The site on this target, a MurR/RpiR family transcriptional regulator from an unclassified Carnobacterium, poses a problem of mixed chemistry. Its largely helical surface sets hydrophobic side chains among polar and charged ones, so a binder must cover the former without stranding the latter away from water and without partners.

Target sequence: MDLEALINQHYRELNESDLQILSYIIQNKEKCKGMTIIALAQETLTSKSTISRIVKKIVFSGYSEFKYSLKNAT

Starting antibody Fv: VH: DVQLQESGPSLVKPSQTLSLTCSVTGDSSKYILISWIRKFPGNRLEYMGFVFAYYPPRYNPSLKSRISITRDTSKNQYYLDLNSVTTEDTATYYCANLMNGYWGQGTLVTVSA VL: DIVLTQSPATLSVTPGNSVSLSCRASQSIDEDLHWYQQKSHESPRLLIKYASIRLSGIPSRFSGSGSGTDFTLSINSVETEDFGMYFCQQSFELPKTFGGGTKLEIK

Computed backbone of the complex, before any changes:
């Protein structure tokens, strides 16, 4: 999974808050591979519902699928 | 520490283009997101738009074809152009990273004949 | 656009008393509501993110609550430094919008 490519493909659907959270994940990819949705929400000072909406905007069914895809990226 | 500062003219004549610069110092990642917000007399705040990384800027539809937000990554500067201004564009203009709570000090621009 | 309606427009309070400021959204915005303070001649100061997350350095007398359409900023035991304008702002969809503000002033 190439997160920068996903942002590019779905840019029009992402608001500025979504982009700030996704940029944190890009810059902290290894750290985020081990995070629960609660931990990520705490780290980014956001909510679980915000994170859930973001991952659905980039066409994952939920955070678990997104995290699995993030773990298998090189 | 990220610091933002607006600069530009304080007086612009109607029908001209208002042009402002936001200078960013401290921490400048290629993923920094800069928004422009203005505050009208009477304390009404309006979100104008943002630019993020290498992506096209996004604008408030109310400003549509009048607004342009650009960046110069080598100078770490962000620019606001607002075309065809009227006295109703008189406001204090801010650049900000909204979700991190970083705001410039603001610059008052008066549009007057 | 999502309209945020703040009430009351002006709130007069004696220091030491507690107050609540209301922000209502024209549609559900989940928890995507943020609170700012702006004193005269200053830039807005972010107090609360996502309805209830108080930022570091914000006094514990500030708290936020709500979800959906109804949101509240509470200030327990108001201090003289708290007087000024308070704005809510939504980040649920573009364009981001602000409420009209509540002026907190000394009684």
């Amino acid at each position: 999974m190439d997160l920068e490519a996903l942002i590019n493909q779905h840019y029009r659907e992402l608001n500025e808050s979504d982009l700030q959270i996704l940029s944190y994940i890009i810059q902290n990819k290894e750290k985020c591979k081990g995070m629960t949705i609660i931990a990520l929400a705490q780290e980014t000072l956001t909510s679980k519902s915000t994170i859930s909406r973001i991952v659905k905007k980039i066409v994952f069914s939920g955070y678990s699928e997104f995290k699995y895809s993030l773990k298998n990226a090189t | 520490d990220v610091q933002l500062q607006e600069s530009g003219p304080s007086l612009v004549k109607p029908s001209q283009t208002l042009s402002l610069t936001c200078s960013v110092t401290g921490d400048s990642s290629k993923y920094i997101l800069i928004s422009w917000i203005r505050k009208f007399p009477g304390n009404r705040l309006e979100y104008m738009g943002f630019v993020f990384a290498y992506y096209p800027p996004r604008y408030n539809p109310s400003l549509k074809s009048r607004i342009s937000i650009t960046r110069d990554t080598s100078k770490n500067q962000y620019y606001l152009d607002l075309n065809s201004v009227t006295t109703e564009d008189t406001a204090t203009y801010y650049c900000a990273n909204l979700m991190n709570g970083y705001w410039g000090q603001g610059t008052l621009v008066t549009v007057s004949a | 656009d999502i309209v945020l309606t703040q009430s009351p427009a002006t709130l007069s309070v004696t220091p030491g008393n507690s107050v609540s400021l209301s922000c209502r959204a024209s549609q559900s915005i989940d928890e995507d509501l943020h609170w700012y303070q702006q004193k005269s001649h200053e830039s807005p100061r972010l107090l609360i993110k996502y309805a209830s997350i108080r930022l570091s350095g914000i006094p514990s007398r500030f708290s936020g609550s709500g979800s959906g359409t109804d949101f509240t900023l509470s200030i327990n035991s108001v201090e003289t430094e708290d007087f000024g304008m308070y704005f809510c702002q939504q980040s649920f969809e573009l364009p981001k919008t602000f409420g009209g503000g509540t002026k907190l002033e000394i009684k």

The prefixes H: and L: mark the antibody's heavy and light chains, and unprefixed residues belong to the target. Numbering runs sequentially along each chain. All structures here are models, and their effects on binding are computed, not measured.

## Mutant 1: H:R58D

In the starting design, our current lead, H:Arg58 of CDR-H2 lies against Tyr11 and Arg12 and hydrogen-bonds to their backbone and that of Leu14. With aspartate here, the modelled interface deteriorates. H:Asp58 makes no lasting contact with the target, and small gains elsewhere do not compensate. It is probably too short, and it cannot donate hydrogen bonds to backbone carbonyls as arginine can.

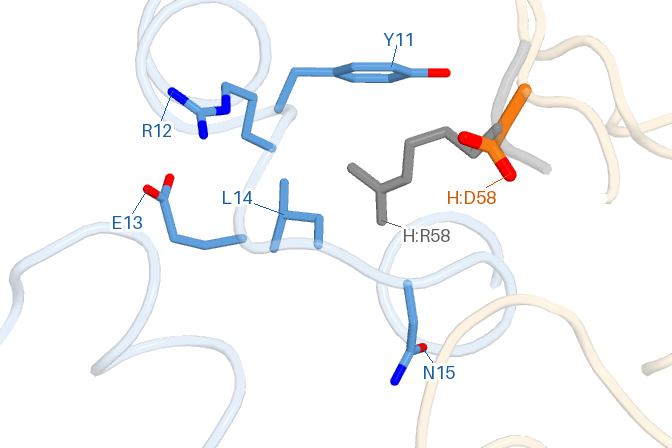
H:R58D near Tyr11, Arg12 and Leu14, with the old side chain gray, the new one orange and target residues blue. The close-ups each come from a single predicted structure, whose polar contacts are dashed; the description keeps to bonds found in a majority of the models.

## Mutant 2: H:L33F

H:Leu33, in CDR-H1, rests against Glu16. The phenylalanine mutant ranks worse. Its ring reaches Leu19 and Gln20 as well as Glu16, while H:Asn97 loses its hydrogen bond to Gln20. The extra contact may amount to crowding.

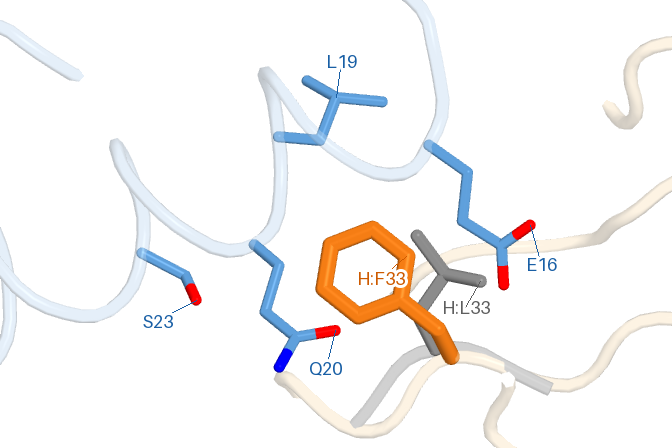
H:L33F beside Glu16, Leu19 and Gln20.

## Mutant 3: H:L33R

The same leucine now becomes arginine, putting a positive charge by Glu16. This scores far below the current lead. The complex cannot be modelled reliably, so there are no contacts to interpret. Perhaps the space cannot hold so long a side chain, however suitable its charge looks.

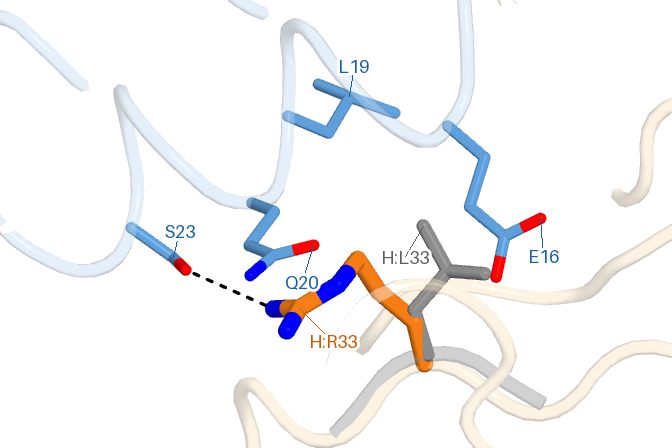
H:L33R with Glu16, Leu19, Gln20 and Ser23.

## Mutant 4: L:F92E

L:Phe92 of CDR-L3 leans on Arg53 and hydrogen-bonds to Asn15 through its own backbone. Glutamate is predicted to diminish binding. The backbone bond survives, but no salt bridge replaces the lost packing with Arg53, and L:Leu94 slips off Asn15. With L:Asp30 and L:Asp32 already paired to Arg53, a nonpolar surface seems more useful than another acid.

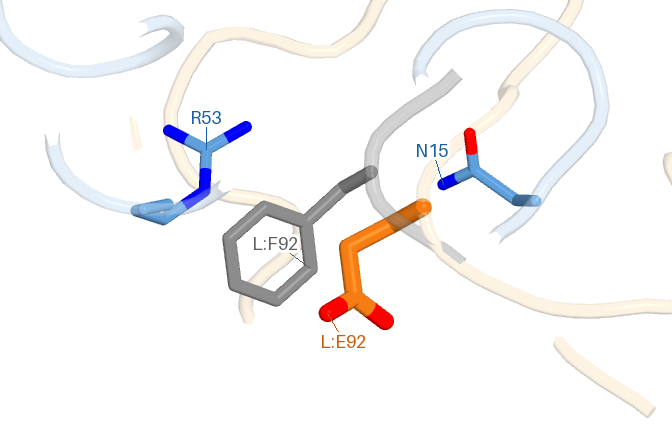
L:F92E with Asn15 and Arg53.

## Mutant 5: H:L33N

Asparagine, polar but close in size, replaces H:Leu33 against Glu16. The score is essentially unchanged, and leucine stays. H:Asn33 keeps the contact and adds a hydrogen bond to the Glu16 backbone. The bond from H:Asn97 to Gln20 disappears again, so that loss alone is unlikely to explain the phenylalanine result. Size appears to matter more here than polarity.

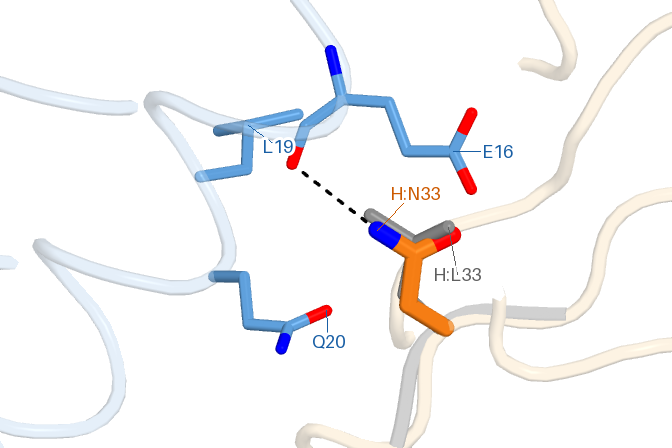
H:L33N beside Glu16, Leu19 and Gln20.

## Mutant 6: H:F52L

H:Phe52 in CDR-H2 covers Leu19 and Ser23, one helical turn apart. Leucine is inferior by the score. It holds Leu19 but loses Ser23, suggesting that spanning the pair takes the breadth of a ring.

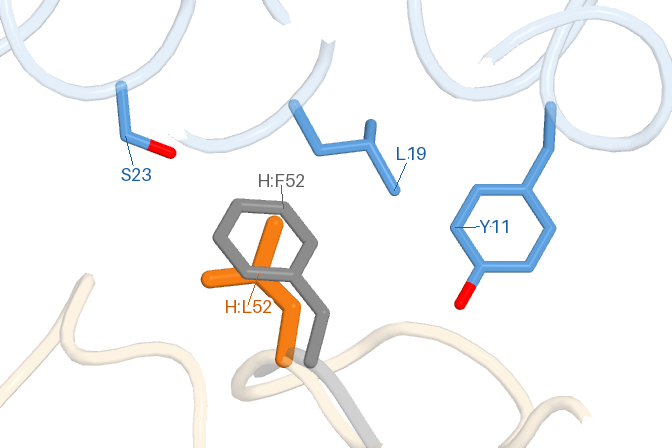
H:F52L facing Leu19 and Ser23.

## Mutant 7: L:D32N

L:Asp32 of CDR-L1 hydrogen-bonds to Thr50 and forms a salt bridge with Arg53. Its neutral counterpart, asparagine, ranks worse. L:Asn32 only grazes Thr50, and Arg53 also loses its contacts with L:Asp30 and L:Phe92. The charge probably holds Arg53 where those neighbours can reach it.

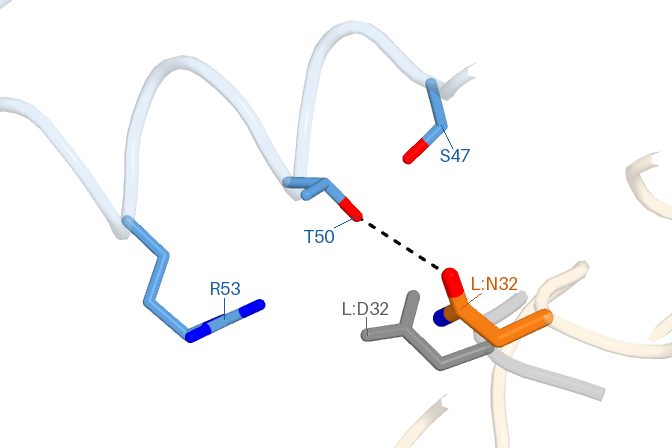
L:D32N near Ser47, Thr50 and Arg53.

## Mutant 8: H:I32L

H:Ile32 in CDR-H1 has no persistent contact with the target. Its isomer leucine scores above the current lead, and this mutant takes over. H:Leu32 does not engage the target either, so the contacts offer no explanation. Moving the branch away from the backbone might help the loop settle, but that is conjecture.

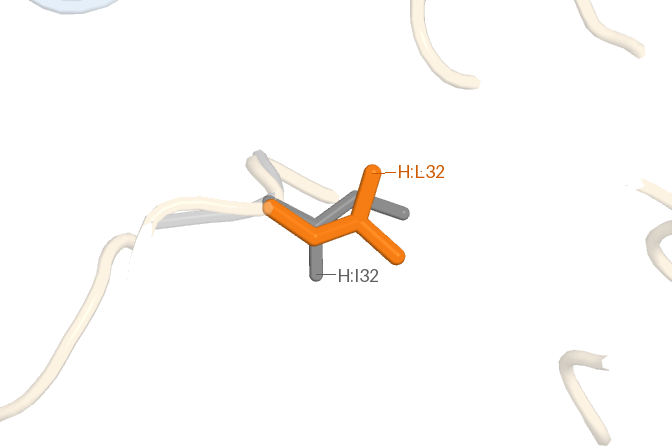
H:I32L, with no target residue near enough to show.

## Mutant 9: L:L94Y

L:Leu94 of CDR-L3 sits against Asn15. Tyrosine ranks about level with the current lead and is not kept. It scarcely meets Asn15, and minor contacts come and go elsewhere. The leucine's packing seems to contribute little.

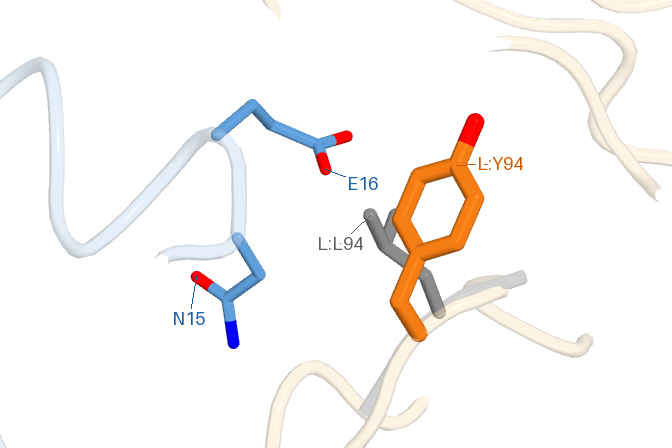
L:L94Y near Asn15 and Glu16.

## Mutant 10: H:L98Y

In the current lead, H:Leu98 of CDR-H3 touches Glu16. The modelled interface deteriorates with tyrosine. The ring still meets Glu16 but finds no new partner, and H:Pro56 loses its packing against Tyr11. Added bulk near Glu16 may be shifting the fit.

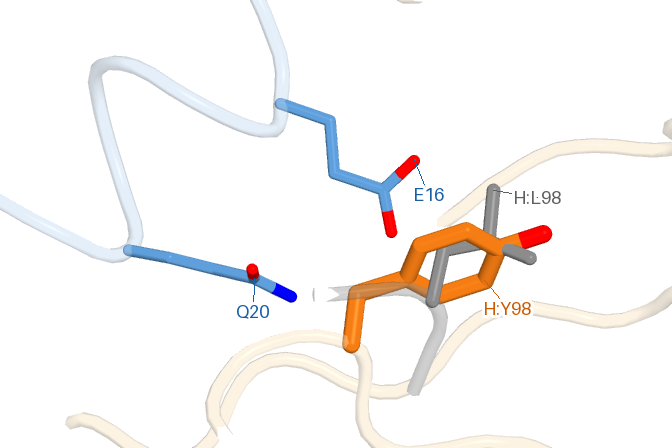
H:L98Y with Glu16 and Gln20.

## Mutant 11: L:K96R

L:Lys96 in CDR-L3 lies along Glu16 and hydrogen-bonds to Ser17. Arginine is predicted to boost binding and is carried forward alongside H:I32L. L:Arg96 keeps the Ser17 bond and forms a salt bridge with Glu16, which lysine makes in the starting model but not after H:I32L. Its broad guanidinium group probably suits the carboxylate better, enough to outweigh the loss of hydrogen bonds from H:Ser35 and H:Tyr47 to Glu16.

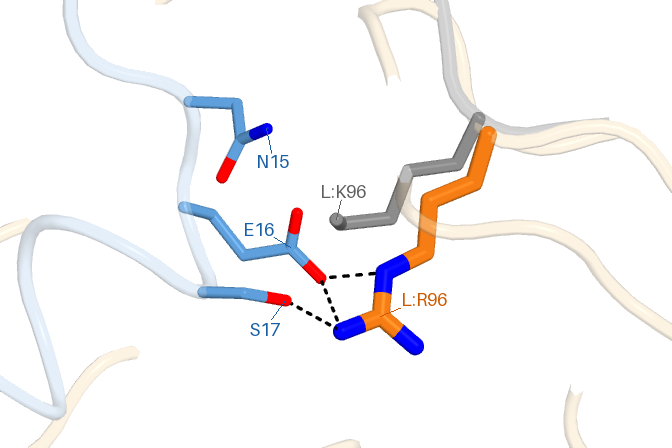
L:K96R beside Asn15, Glu16 and Ser17.

## Mutant 12: H:Y55R

H:Tyr55 of CDR-H2 nestles against Ile7, Asn8 and Tyr11 and hydrogen-bonds to the Glu4 backbone. The arginine mutant is inferior by the score. It retains Asn8 and Tyr11 but gives up Ile7 and Glu4, while H:Pro56 loses its packing with Tyr11 and H:Asn97 its bond to Gln20. A flexible, charged chain appears a poor substitute for a rigid ring on this partly hydrophobic patch.

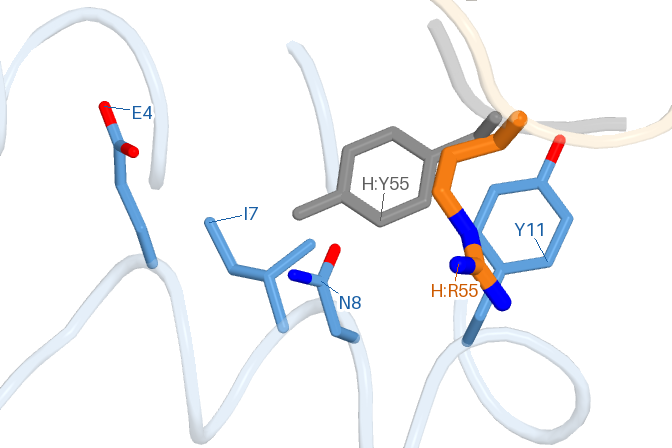
H:Y55R with Glu4, Ile7, Asn8 and Tyr11.

## Mutant 13: H:Y55G

Glycine removes the H:Tyr55 side chain from that same patch altogether. This mutant scores below the current lead. Only a faint contact with Tyr11 remains, which supports the idea that the ring and its hydroxyl do the work.

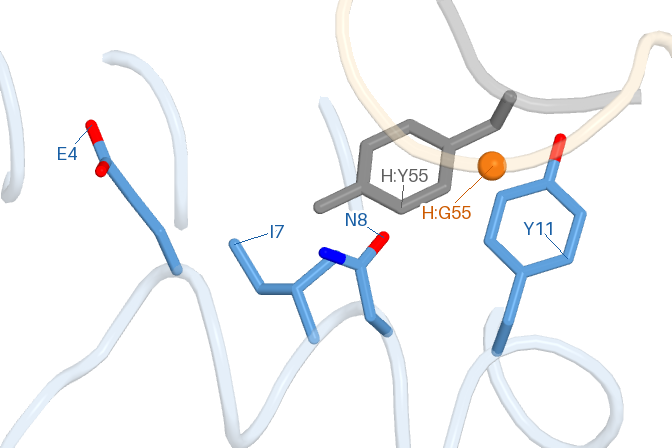
H:Y55G with Glu4, Ile7, Asn8 and Tyr11.

## Mutant 14: H:F52T

Threonine replaces H:Phe52 over Leu19 and Ser23. It ranks far worse. H:Thr52 holds neither residue, H:Tyr55 picks up Leu19 while leaving Asn8, and H:Asn97 loses Gln20. From phenylalanine through leucine to threonine, the penalty appears to grow as the nonpolar cover shrinks.

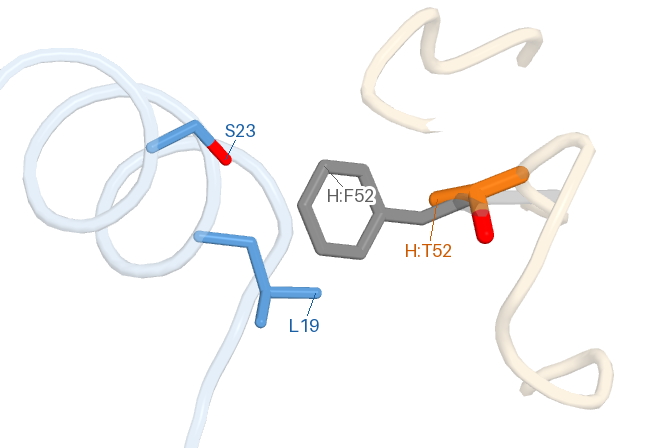
H:F52T facing Leu19 and Ser23.

## Mutant 15: L:F92M

L:Phe92, which contacts Arg53 and Asn15, becomes methionine. Predicted binding hardly changes, and phenylalanine stays. L:Met92 preserves both the Arg53 packing and the backbone bond to Asn15. Set beside the glutamate result, this suggests a need for nonpolar bulk that does not have to be aromatic.

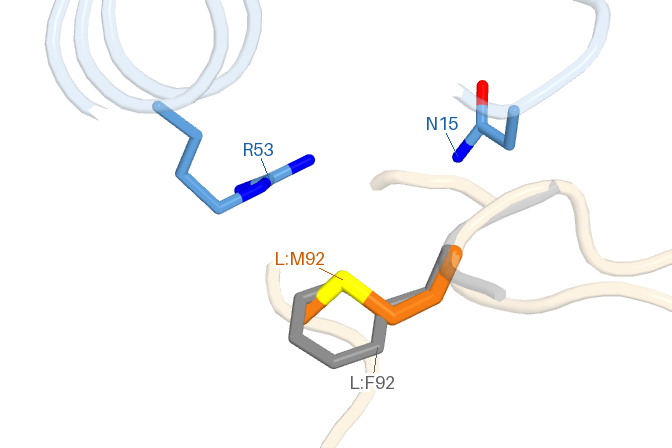
L:F92M with Asn15 and Arg53.

## Mutant 16: L:L94D

Aspartate replaces L:Leu94 next to Asn15. The modelled interface improves, and the replacement joins the current lead. L:Asp94 keeps the Asn15 contact and adds a hydrogen bond to the Glu16 backbone. Glu16 lies at the start of a helix, where free backbone NH groups welcome a short carboxylate, an interaction that leucine cannot offer and tyrosine does not supply.

The surroundings adjust too. H:Ser35 regains Glu16, L:Tyr50 takes over the Ser17 hydrogen bond from L:Arg96, and L:Ser91 releases Asn15, so the benefit may not come from the new bond alone.

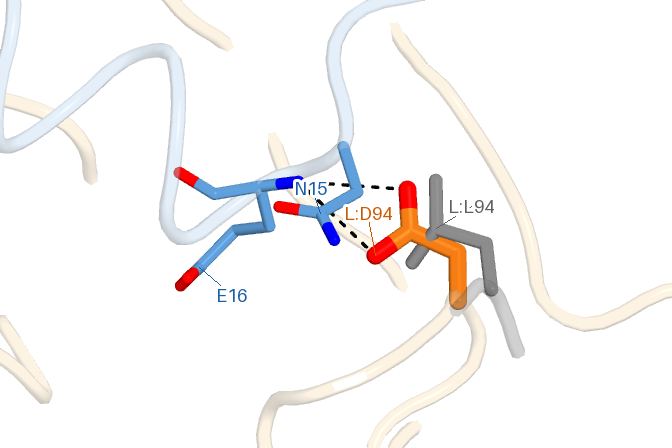
L:L94D near Asn15 and Glu16.

## Mutant 17: H:M99N

H:Met99 in CDR-H3 lies against Gln20 and Ile21. Asparagine scores about the same and is not adopted. It keeps Gln20 and lets go of Ile21, suggesting that the latter contact counts for little.

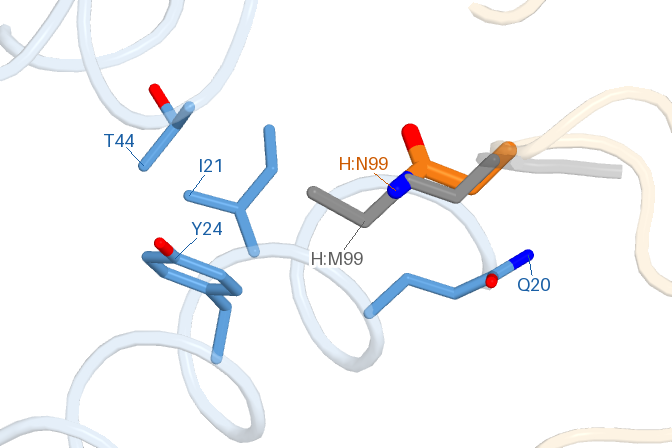
H:M99N near Gln20 and Ile21.

## What the target asks of a binder

The best design carries H:I32L, L:K96R and L:L94D, and it ranks far better than the start, with a confidently modelled interface.

Final antibody Fv: VH: DVQLQESGPSLVKPSQTLSLTCSVTGDSSKYLLISWIRKFPGNRLEYMGFVFAYYPPRYNPSLKSRISITRDTSKNQYYLDLNSVTTEDTATYYCANLMNGYWGQGTLVTVSA VL: DIVLTQSPATLSVTPGNSVSLSCRASQSIDEDLHWYQQKSHESPRLLIKYASIRLSGIPSRFSGSGSGTDFTLSINSVETEDFGMYFCQQSFEDPRTFGGGTKLEIK

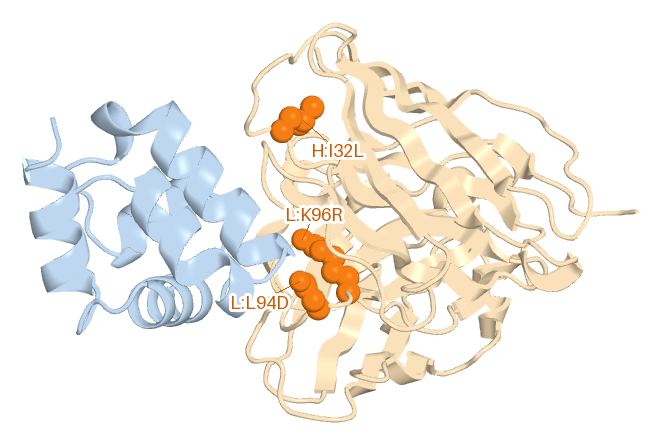
The final complex, with the target pale blue, the binder pale orange and the side chains changed from the start as orange spheres.

On the heavy chain, the predictions favor aromatic cover for the target's helices: phenylalanine at H:52 across Leu19 and Ser23, and tyrosine at H:55 against Ile7, Asn8 and Tyr11. Arginine at H:58 supplies the reach to bond to the backbone around Tyr11 and Leu14. Leucine is preferred at H:32 for reasons the contacts do not reveal. H:Tyr31 and H:Phe50 also make extensive contact, as does L:Tyr50 on the light chain, though none is tested.

On the light chain, they favor well-placed charge: arginine at L:96 for the Glu16 carboxylate, aspartate at L:94 for the Glu16 backbone, and aspartate at L:32 for Thr50 and Arg53. L:92 is best left large and nonpolar, as phenylalanine or methionine, while H:99 tolerates a smaller polar residue.

The changes to avoid are extra bulk near Glu16 at H:33 or H:98, loss of the rings at H:52 and H:55, and neutralizing L:Asp32. Nor is an opposite charge nearby enough to justify a replacement: arginine at H:33 and glutamate at L:92 both look complementary, yet both are predicted to diminish binding.